Q: The target is an ankyrin repeat-containing protein from Nostocales: MRENQNREQELYDAVVKLDVDAVKELTSDTFNLKHWSFKEWHELLCDSLNPLEKAIQMGNLNIVEILLQTPVGYQNSKKEFILDGIVFASFCGNKKILEALMNYFEGKIDNTYNIIESSLYSASEGGNVEIAKIFIEMKAQLNSFGESGKPLMIAAEKGHIDVVRLLVESGANVDKIEPRYDLDDSAVRLAVINEHWDIVEYLISFIKNSTDKRYAKRNLARIKDKLP

The starting binder is a nanobody: QVQLVESGGGLAKPGGSLRLSCVATGTISGPGDMGWYRQAPGKDRELVAEITVDGDINYADSVKGRFTISRDDAKNAVYLQMSDLKSEDTAVYYCNIKFQFYLVGGRLIEEYWGQGTRVTVSS

Predicted complex (target, then binder):
């Protein structure tokens, strides 16, 4: 076991225990937290979260702020560490922690590396409507090509109707289709596949694509006698 | 959709110069890493030059000192200034944009290609 991996595990354990003094001591030395890179997340020893992500998941702003102030030894960039945290906080739904992470960039974040769209996507995946509103107010592109244009689809797939409503009201294209290997994905198709019938019912009146509209109506009619 | 439109190709004499331009249009979210690749007849596509969002530049050994890459993010454009052209530079040149997108549990690189512009260097 590498020395840095042992120290990361000790830091993780201190975060889980809410041991602020241990977190401060373990972060006072320079060390390389290699596992703060996305490429190596699957190699983490504990539940696939690094210590910052764990602090974010637990909602502990004090520990997050201590981790933010440490110059601890990431060879890459503290910027990448914080960007990963912003995406994760958006998924987890902790607005105060998200704001602390965003304010680290001297009060403002620019859209380097598509962070605004990435964070809207993650808030949509997590069902965090108030955080999704933040990134929409920051002018996130809702309909761009590729993953950055898919917040409506992931919200529909995951069953988050309040986020679906927000995105549609904000101009997300209900008829957007993304090709995949053996089928075309759309928000309503993903909602049907994942049995989110409240979302299917909401989306029908906005669908202009005749194929998707027929698909949604047919499937909703099929299960109508089984709905509560 | 993202569309990449190359221009500036054509016929050149050995020792001559050409300037390739590529403009990205459509609904895009932010700046990406930009580059030029080329494909000569019967060969695989190869990297010519790349410029990252951070401004780091990488050239293929065969073009170092002869080609210069630059970008204009206000226009969503990337350029390749080609000098001291040689017959082995004859190829179709493609521009490329790579966007980094953050996901929970990973990062994704989304890659887009132009249709290509032909460069022919002949005596």
């Amino acid at each position: 076991m590498r020395e840095n991996q042992n120290r990361e595990q000790e830091l993780y354990d201190a975060v889980v225990k809410l041991d602020v003094d241990a977190v401060k001591e373990l972060t006072s030395d320079t060390f390389n937290l290699k596992h703060w890179s996305f490429k190596e997340w699957h190699e983490l020893l504990c539940d696939s979260l690094n210590p910052l992500e764990k602090a974010i998941q637990m909602g502990n702003l004090n520990i997050v702020e201590i981790l933010l102030q440490t110059p601890v030894g990431y060879q890459n960039s503290k910027k990448e560490f914080i960007l990963d945290g912003i995406v994760f906080a958006s998924f987890c739904g902790n607005k105060k922690i998200l704001e602390a992470l965003m304010n680290y960039f001297e009060g403002k974040i620019d859209n380097t590396y598509n962070i605004i769209e990435s964070s809207l996507y993650s808030a949509s995946e997590g069902g965090n409507v108030e955080i999704a509103k933040i990134f929409i107010e920051m002018k996130a592109q809702l309909n761009s090509f590729g993953e950055s244009g898919k917040p409506l689809m992931i919200a529909a797939e995951k069953g988050h109707i309040d986020v679906v409503r927000l995105l549609v009201e904000s101009g997300a294209n209900v008829d957007k289709i993304e090709p995949r290997y053996d089928l075309d994905d759309s928000a309503v198709r993903l909602a049907v596949i994942n049995e989110h019938w409240d979302i299917v019912e909401y989306l029908i009146s906005f669908i202009k694509n005749s194929t998707d509209k027929r698909y949604a109506k047919r499937n909703l009619a099929r299960i109508k006698d089984k709905l509560p | 959709q993202v569309q990449l439109v190359e221009s500036g190709g054509g016929l050149a004499k050995p020792g001559g110069s050409l300037r390739l331009s590529c403009v990205a249009t459509g609904t895009i979210s932010g700046p990406g890493d930009m580059g030029w690749y080329r494909q000569a007849p019967g060969k695989d596509r190869e990297l010519v030059a790349e410029i990252t969002v951070d401004g780091d530049i990488n050239y293929a050994d065969s073009v170092k000192g002869r080609f210069t890459i630059s970008r204009d993010d206000a226009k969503n454009a990337v350029y390749l200034q080609m000098s001291d052209l040689k017959s082995e530079d004859t190829a179709v040149y493609y521009c490329n944009i790579k966007f980094q997108f953050y996901l929970v549990g990973g990062r994704l690189i989304e890659e887009y290609w132009g249709q290509g512009t032909r460069v022919t260097v002949s005596s």

How does it sit, numbering each chain sequentially?

A: CDR3 makes most of the contacts. Its Phe101, Tyr102, Leu103 and Val104 lie against the target's helices, and its Arg107 forms salt bridges with target Glu80 and Asp84. CDR1 and CDR2 meet the target loop from Asn111 to Asn114. All structures and binding effects here are computed, not measured, and may be mistaken.

Q: Tell me what Phe101→Pro, Leu103→Tyr and Gly105→Glu, all in CDR3, do to affinity.

A: They lower predicted affinity, so the starting design remains the incumbent, the best so far. The variant has no reliable pose, but proline removes a ring that lies against target Glu117, Ser118 and Tyr121, and may also distort the loop.

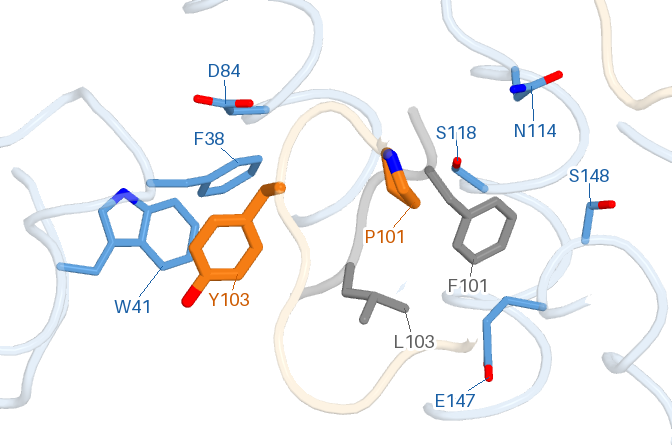
Phe101→Pro and Leu103→Tyr overlaid on the earlier pose near target Ser118 and Glu147, with old side chains gray, new ones orange and target residues blue. These views use one predicted model apiece and draw its polar contacts as dashes; a bond that most other predictions lack is treated as absent in the text.

Q: Is the CDR1 variant with Ser29→Gly and Gly30→Asp better, worse or the same as the incumbent?

A: Far worse, by prediction. Both original residues hydrogen-bond to target Asn114. The variant cannot be placed with confidence; losing serine's hydroxyl or glycine's flexibility may undo those bonds.

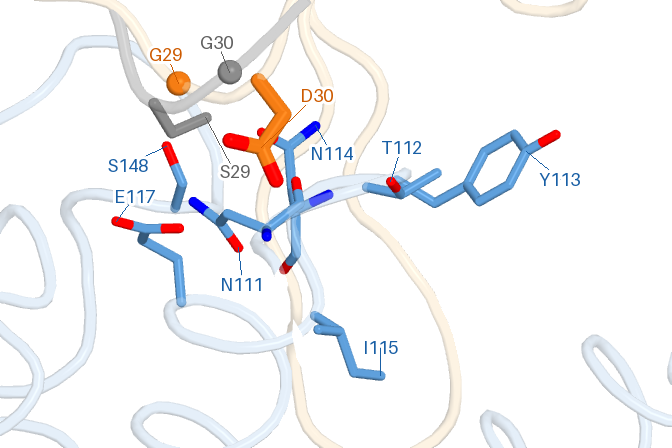
Ser29→Gly and Gly30→Asp overlaid on the earlier pose near target Asn111 and Asn114.

Q: Does the variant with Tyr102→His and Gly105→Leu show enhanced affinity?

A: No, predicted affinity is diminished. Binder Tyr102 rests against target Leu83, Val87, Tyr113 and Ile115, while binder Gly105 hardly reaches the target. The new pose is uncertain, but polar histidine plausibly suits that largely hydrophobic patch less well.

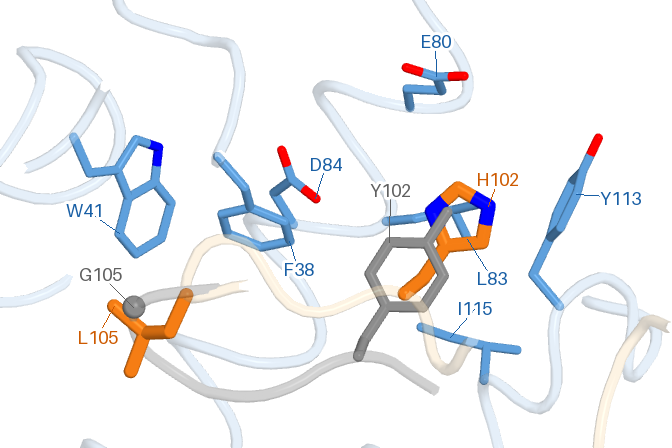
Tyr102→His and Gly105→Leu overlaid on the earlier pose near target Trp41, Leu83 and Tyr113.

Q: Do Gln100→Tyr and Arg107→Ser in CDR3 favour binding or disfavour it?

A: They are predicted to disfavour it. Binder Gln100 lies against target Tyr113, and binder Arg107 pairs with target Glu80 and Asp84. No dependable pose emerges, though short, neutral serine cannot replace those salt bridges.

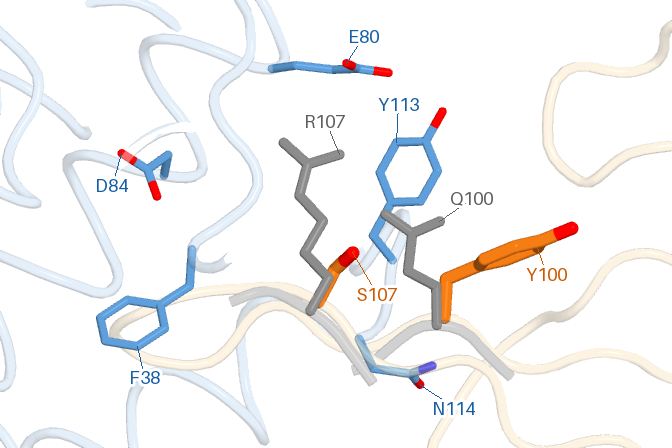
Arg107→Ser and Gln100→Tyr with target Glu80, Asp84 and Tyr113.

Q: Tell me plainly whether Phe99→Gly and Leu108→Ile in CDR3 help or harm.

A: They harm predicted binding. Binder Phe99 only grazes target Asn114, and binder Leu108 leans on target Glu147. With no trustworthy pose for the variant, these contacts leave the loss unexplained.

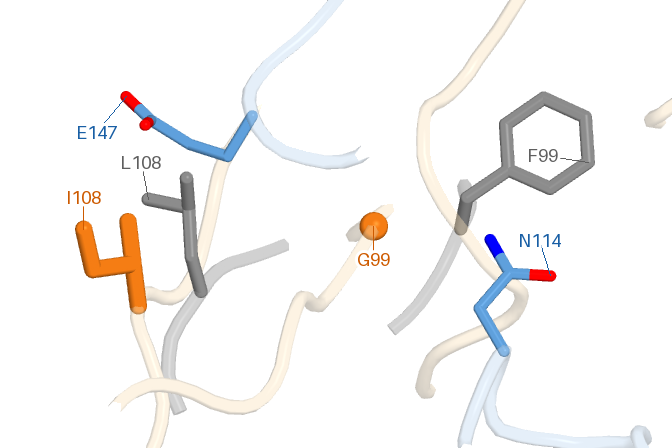
Leu108→Ile and Phe99→Gly with target Asn114 and Glu147.

Q: If Pro31→Tyr in CDR1 and Leu103→Arg in CDR3 were made, would binding suffer?

A: No, it is expected to improve, and this variant becomes the incumbent. Proline scarcely contacts the target, whereas the tyrosine's backbone hydrogen-bonds to target Asn114. Arginine keeps leucine's contact with target Tyr121 and adds a salt bridge to target Glu147. Together these seem to outweigh the hydrogen bonds that binder Ser29 loses.

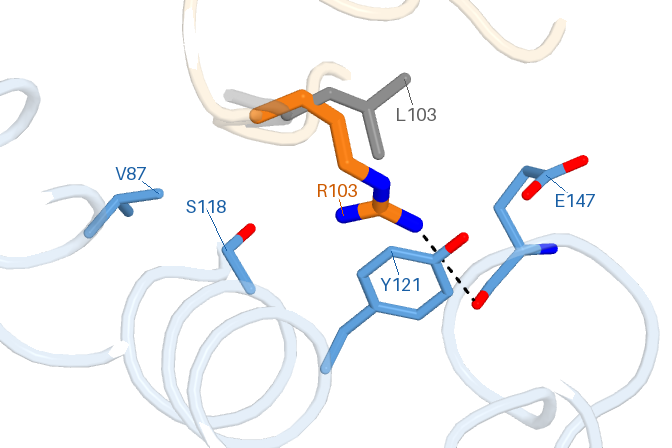
Leu103→Arg with target Tyr121 and Glu147.

Q: What do Phe99→Ile, Tyr102→Ile and Gly105→Arg do to affinity?

A: They raise predicted affinity, and all are carried forward. Binder Ile102 keeps tyrosine's contacts with target Leu83, Val87 and Tyr113 and its backbone bond to Ser118, but no longer meets acidic Asp84 or Ile115. Binder Arg105 gains contacts with target Phe38 and Ser48 and a salt bridge to Glu53, while position 99 stays peripheral. Either hydrophobic fit or added charge could be responsible.

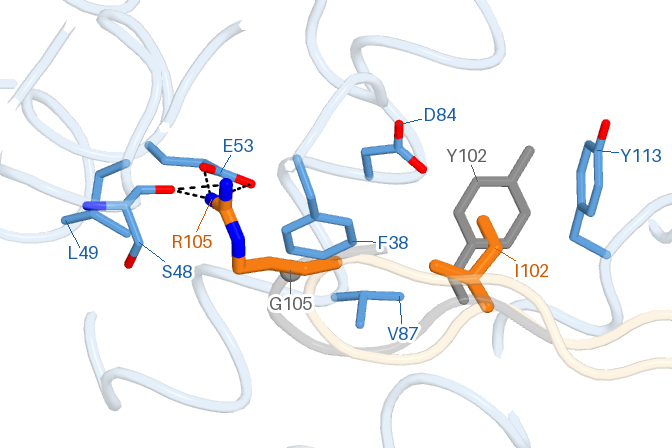
Tyr102→Ile and Gly105→Arg with target Phe38, Glu53, Val87 and Tyr113.

Q: Is the variant with Gly30→Ile in CDR1 and Tyr112→Glu in CDR3 better, worse or the same?

A: Better in the predictions, making it the incumbent. Binder Glu112 gives up tyrosine's contact with target Phe145, but binder Ile30 now meets that ring, offering a hydrophobic surface that glycine lacks. The binder's N-terminus also gains hydrogen bonds to target Lys176 and Ser144, which may contribute.

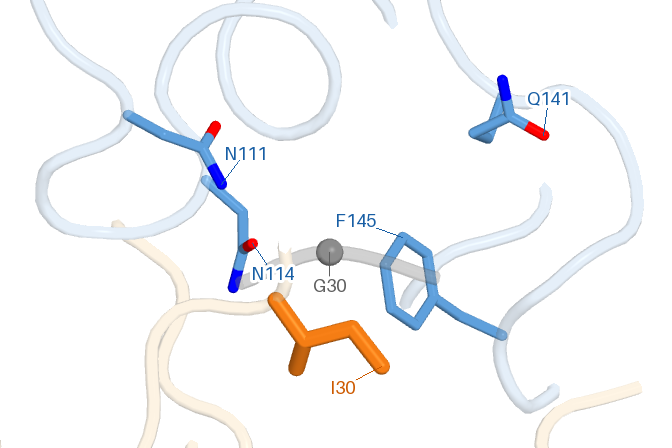
Gly30→Ile with target Gln141 and Phe145.

Q: Do Tyr31→Thr and Arg103→Leu enhance affinity over the incumbent?

A: No, modelled affinity is greatly diminished. Threonine keeps the backbone bond to target Asn114 and adds a hydrogen bond to Asn111, but loses the ring's packing along target Asn111, Thr112 and Tyr113. Leucine still meets target Tyr121, yet lacks arginine's hydrogen bond to the target Ser148 backbone. Either loss could matter.

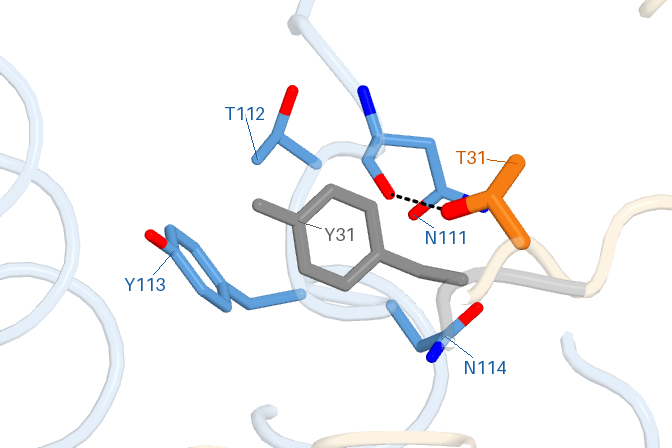
Tyr31→Thr with target Asn111, Thr112, Tyr113 and Asn114.

Q: Do Gln100→Lys, Ile102→Tyr and Arg103→Leu favour binding or disfavour it?

A: They strongly disfavour it, as computed. Lysine preserves glutamine's contacts. Tyrosine leaves target Val87 and meets acidic Glu80 and Asp84, while leucine again drops the bond to target Ser148. The two reversions look the likelier causes, though neither is isolated.

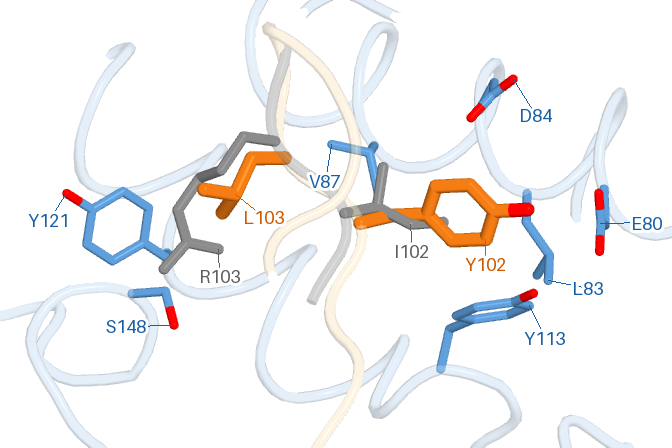
Ile102→Tyr and Arg103→Leu with target Asp84, Val87, Tyr121 and Ser148.

Q: Plainly, do Tyr31→Ile, Ile102→Leu and Arg103→Leu help or harm?

A: They harm predicted binding badly. Binder Ile31 loses the packing against target Thr112 and Tyr113, binder Leu102 misses target Val87, and binder Leu103 lacks the bond to target Ser148. N-terminal contacts go too, so the damage may be cumulative.

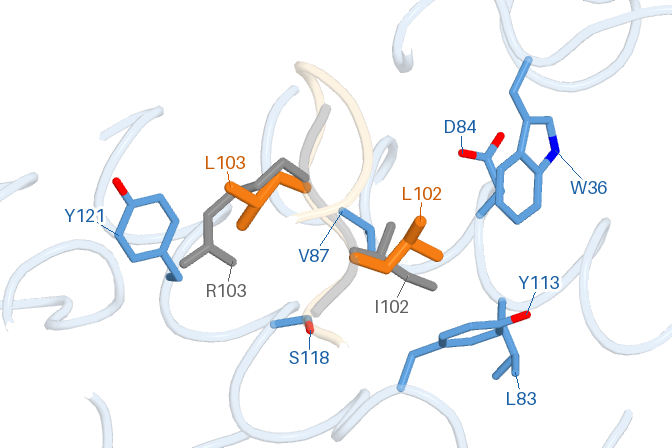
Ile102→Leu and Arg103→Leu with target Leu83, Val87 and Tyr121.

Q: With Ile28→Thr in CDR1 and Ile57→Thr in CDR2, would binding suffer?

A: No, predicted binding improves, and this is the new incumbent. Binder Ile28 lies against target Gln141 and Phe145; threonine instead bonds to Gln141 through its backbone. Binder Thr27 and Ser29 also gain bonds to that glutamine, and binder Gly26 to target Ser144. Position 57 makes no lasting contact either way, so a resettled CDR1 is the likelier explanation.

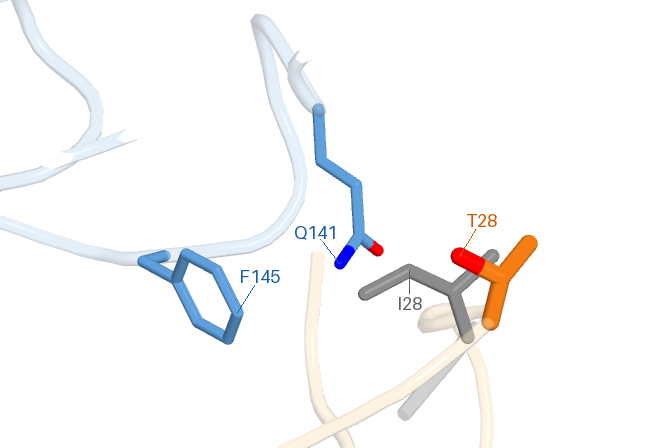
Ile28→Thr with target Gln141 and Phe145.

Q: Tell me what Phe101→Tyr, Ile102→Tyr and Arg103→Leu do to affinity.

A: They sharply lower predicted affinity. In the incumbent, Phe101 touches target Asn114 and Phe145, Ile102 sits on the hydrophobic patch, and Arg103 lies along target Tyr121. Added bulk or lost charge may disturb this stretch, but the variant's pose is too uncertain to say.

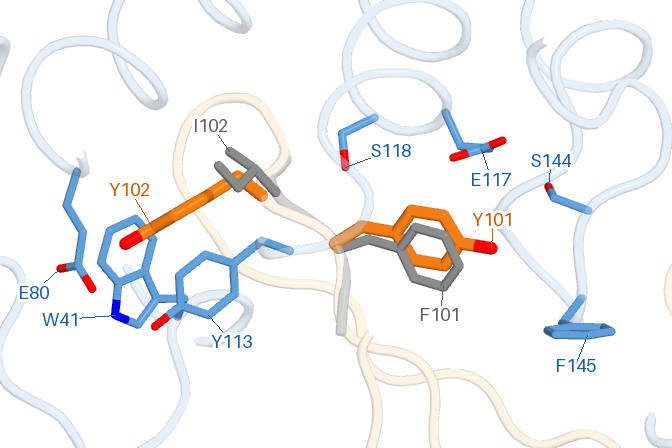
Ile102→Tyr and Phe101→Tyr with target Tyr113, Ser118 and Phe145.

Q: Is the variant with Ile30→Gly and Ile102→Tyr better, worse or the same?

A: Far worse, as modelled. Glycine gains a backbone bond to target Asn114 but abandons Phe145, and nearby bonds to target Ser144 and Gln141 disappear. Tyrosine touches more target residues than isoleucine does, so a wider footprint at one position does not guarantee a better design.

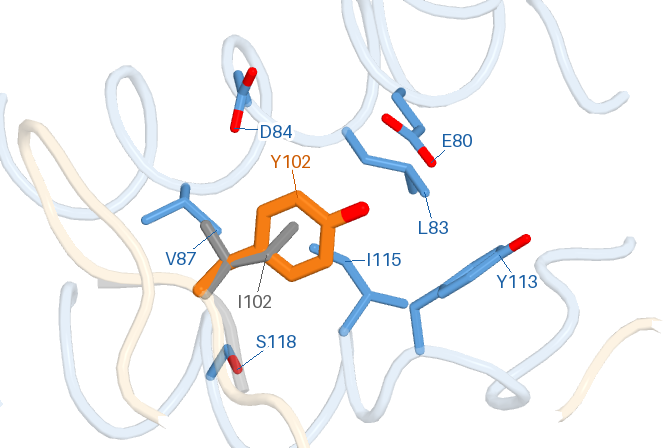
Ile102→Tyr with target Leu83, Asp84, Val87 and Ile115.

Q: Does the CDR3 variant with Arg105→Gln, Arg107→Lys and Glu110→Ile show enhanced affinity?

A: No, expected affinity is much diminished. The pose shifts, and lysine, despite its charge, lies against target Trp41 instead of pairing with Glu80 and Asp84. Isoleucine meets target Asn114 and Ser118, forfeiting glutamate's hydrogen bonds to the backbone of target Gly146 and Glu147. Binder Arg105 only brushes the target in the incumbent, so the other mutations probably matter more.

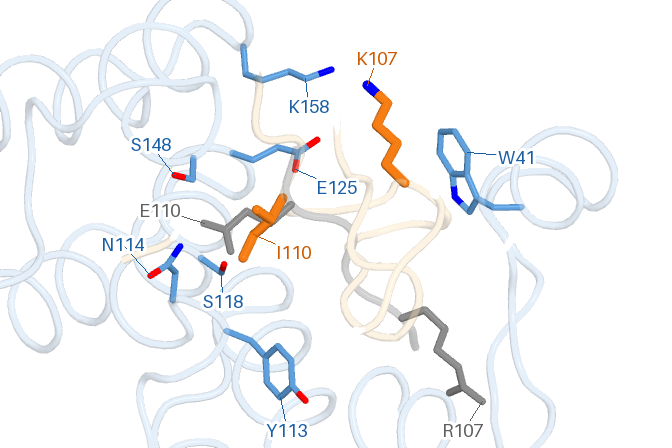
Glu110→Ile and Arg107→Lys near target Trp41, Asn114 and Ser118, with the old binder overlaid on the new pose.

Q: Do Tyr31→Met and Phe101→Ser favour binding or disfavour it?

A: They heavily disfavour predicted binding. Methionine retains only the contact with target Asn111, while serine hydrogen-bonds to target Asn114 but leaves Phe145. New contacts elsewhere apparently cannot make up for both rings and for lost bonds to target Gln141 and Ser144.

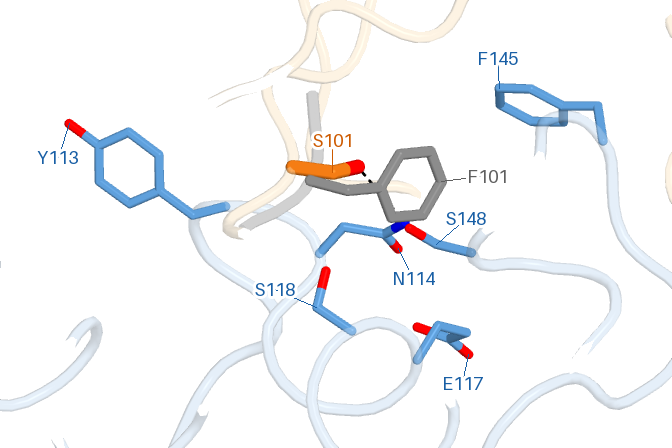
Phe101→Ser with target Asn114 and Phe145.

Q: Tell me plainly whether Arg103→Tyr and Glu110→Leu help or harm.

A: They are predicted to harm binding severely, and no convincing pose emerges. Tyrosine replaces the flexible, charged chain beside target Tyr121, and leucine's side chain cannot make glutamate's hydrogen bonds to the target backbone. Either may account for the loss.

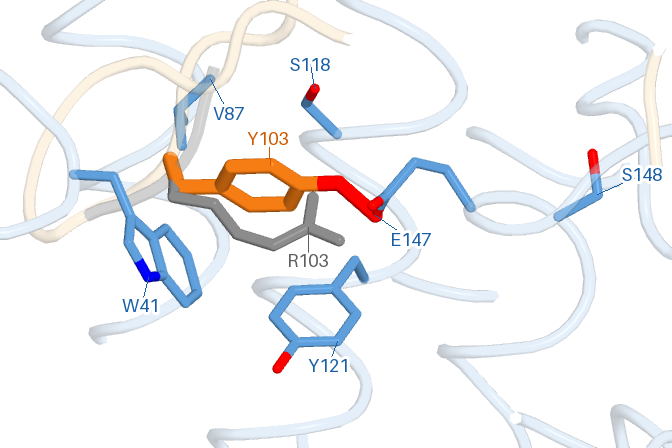
Arg103→Tyr with target Tyr121 and Glu147.

Q: Which design is best overall?

A: The incumbent, carrying Ile28→Thr, Gly30→Ile, Pro31→Tyr, Ile57→Thr, Phe99→Ile, Tyr102→Ile, Leu103→Arg, Gly105→Arg and Tyr112→Glu. Its interface is confidently modelled, and it is predicted to bind far better than the start: QVQLVESGGGLAKPGGSLRLSCVATGTTSIYGDMGWYRQAPGKDRELVAEITVDGDTNYADSVKGRFTISRDDAKNAVYLQMSDLKSEDTAVYYCNIKIQFIRVRGRLIEEEWGQGTRVTVSS

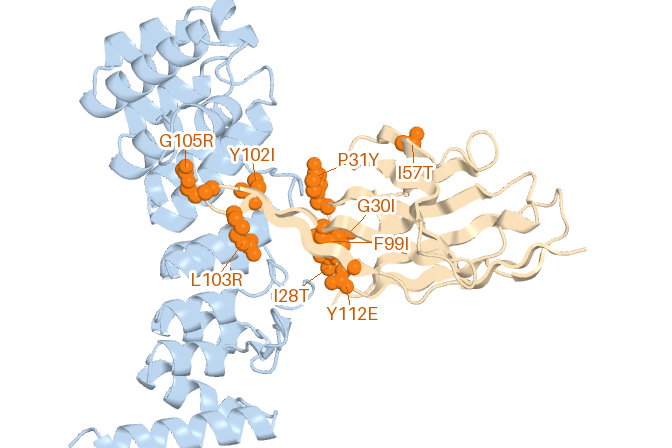
The whole final complex, with the target pale blue, the binder pale orange and side chains that differ from the start as orange spheres.

Q: What does this target want from a binder?

A: The mutations come in groups, so individual preferences are inferences. In CDR3, the predictions favour branched hydrophobic side chains on the helices: Ile102 against target Leu83 and Val87, and Val104 against target Phe88 and Phe91. Around them they favour charged residues: Arg107 for target Glu80 and Asp84, Arg103 beside target Tyr121, and Glu110 for the backbone of target Gly146 and Glu147.

On the target's loops, they favour the binder's aromatic Tyr31 and its Gln100 around target Tyr113 and Asn114, its hydrophobic Ile30 and Phe101 against target Phe145, and small polar CDR1 residues bonding to target Gln141. They weigh against removing the rings at binder positions 31 and 101, returning to tyrosine at 102 or leucine at 103, replacing the arginine at 107, and making 110 hydrophobic.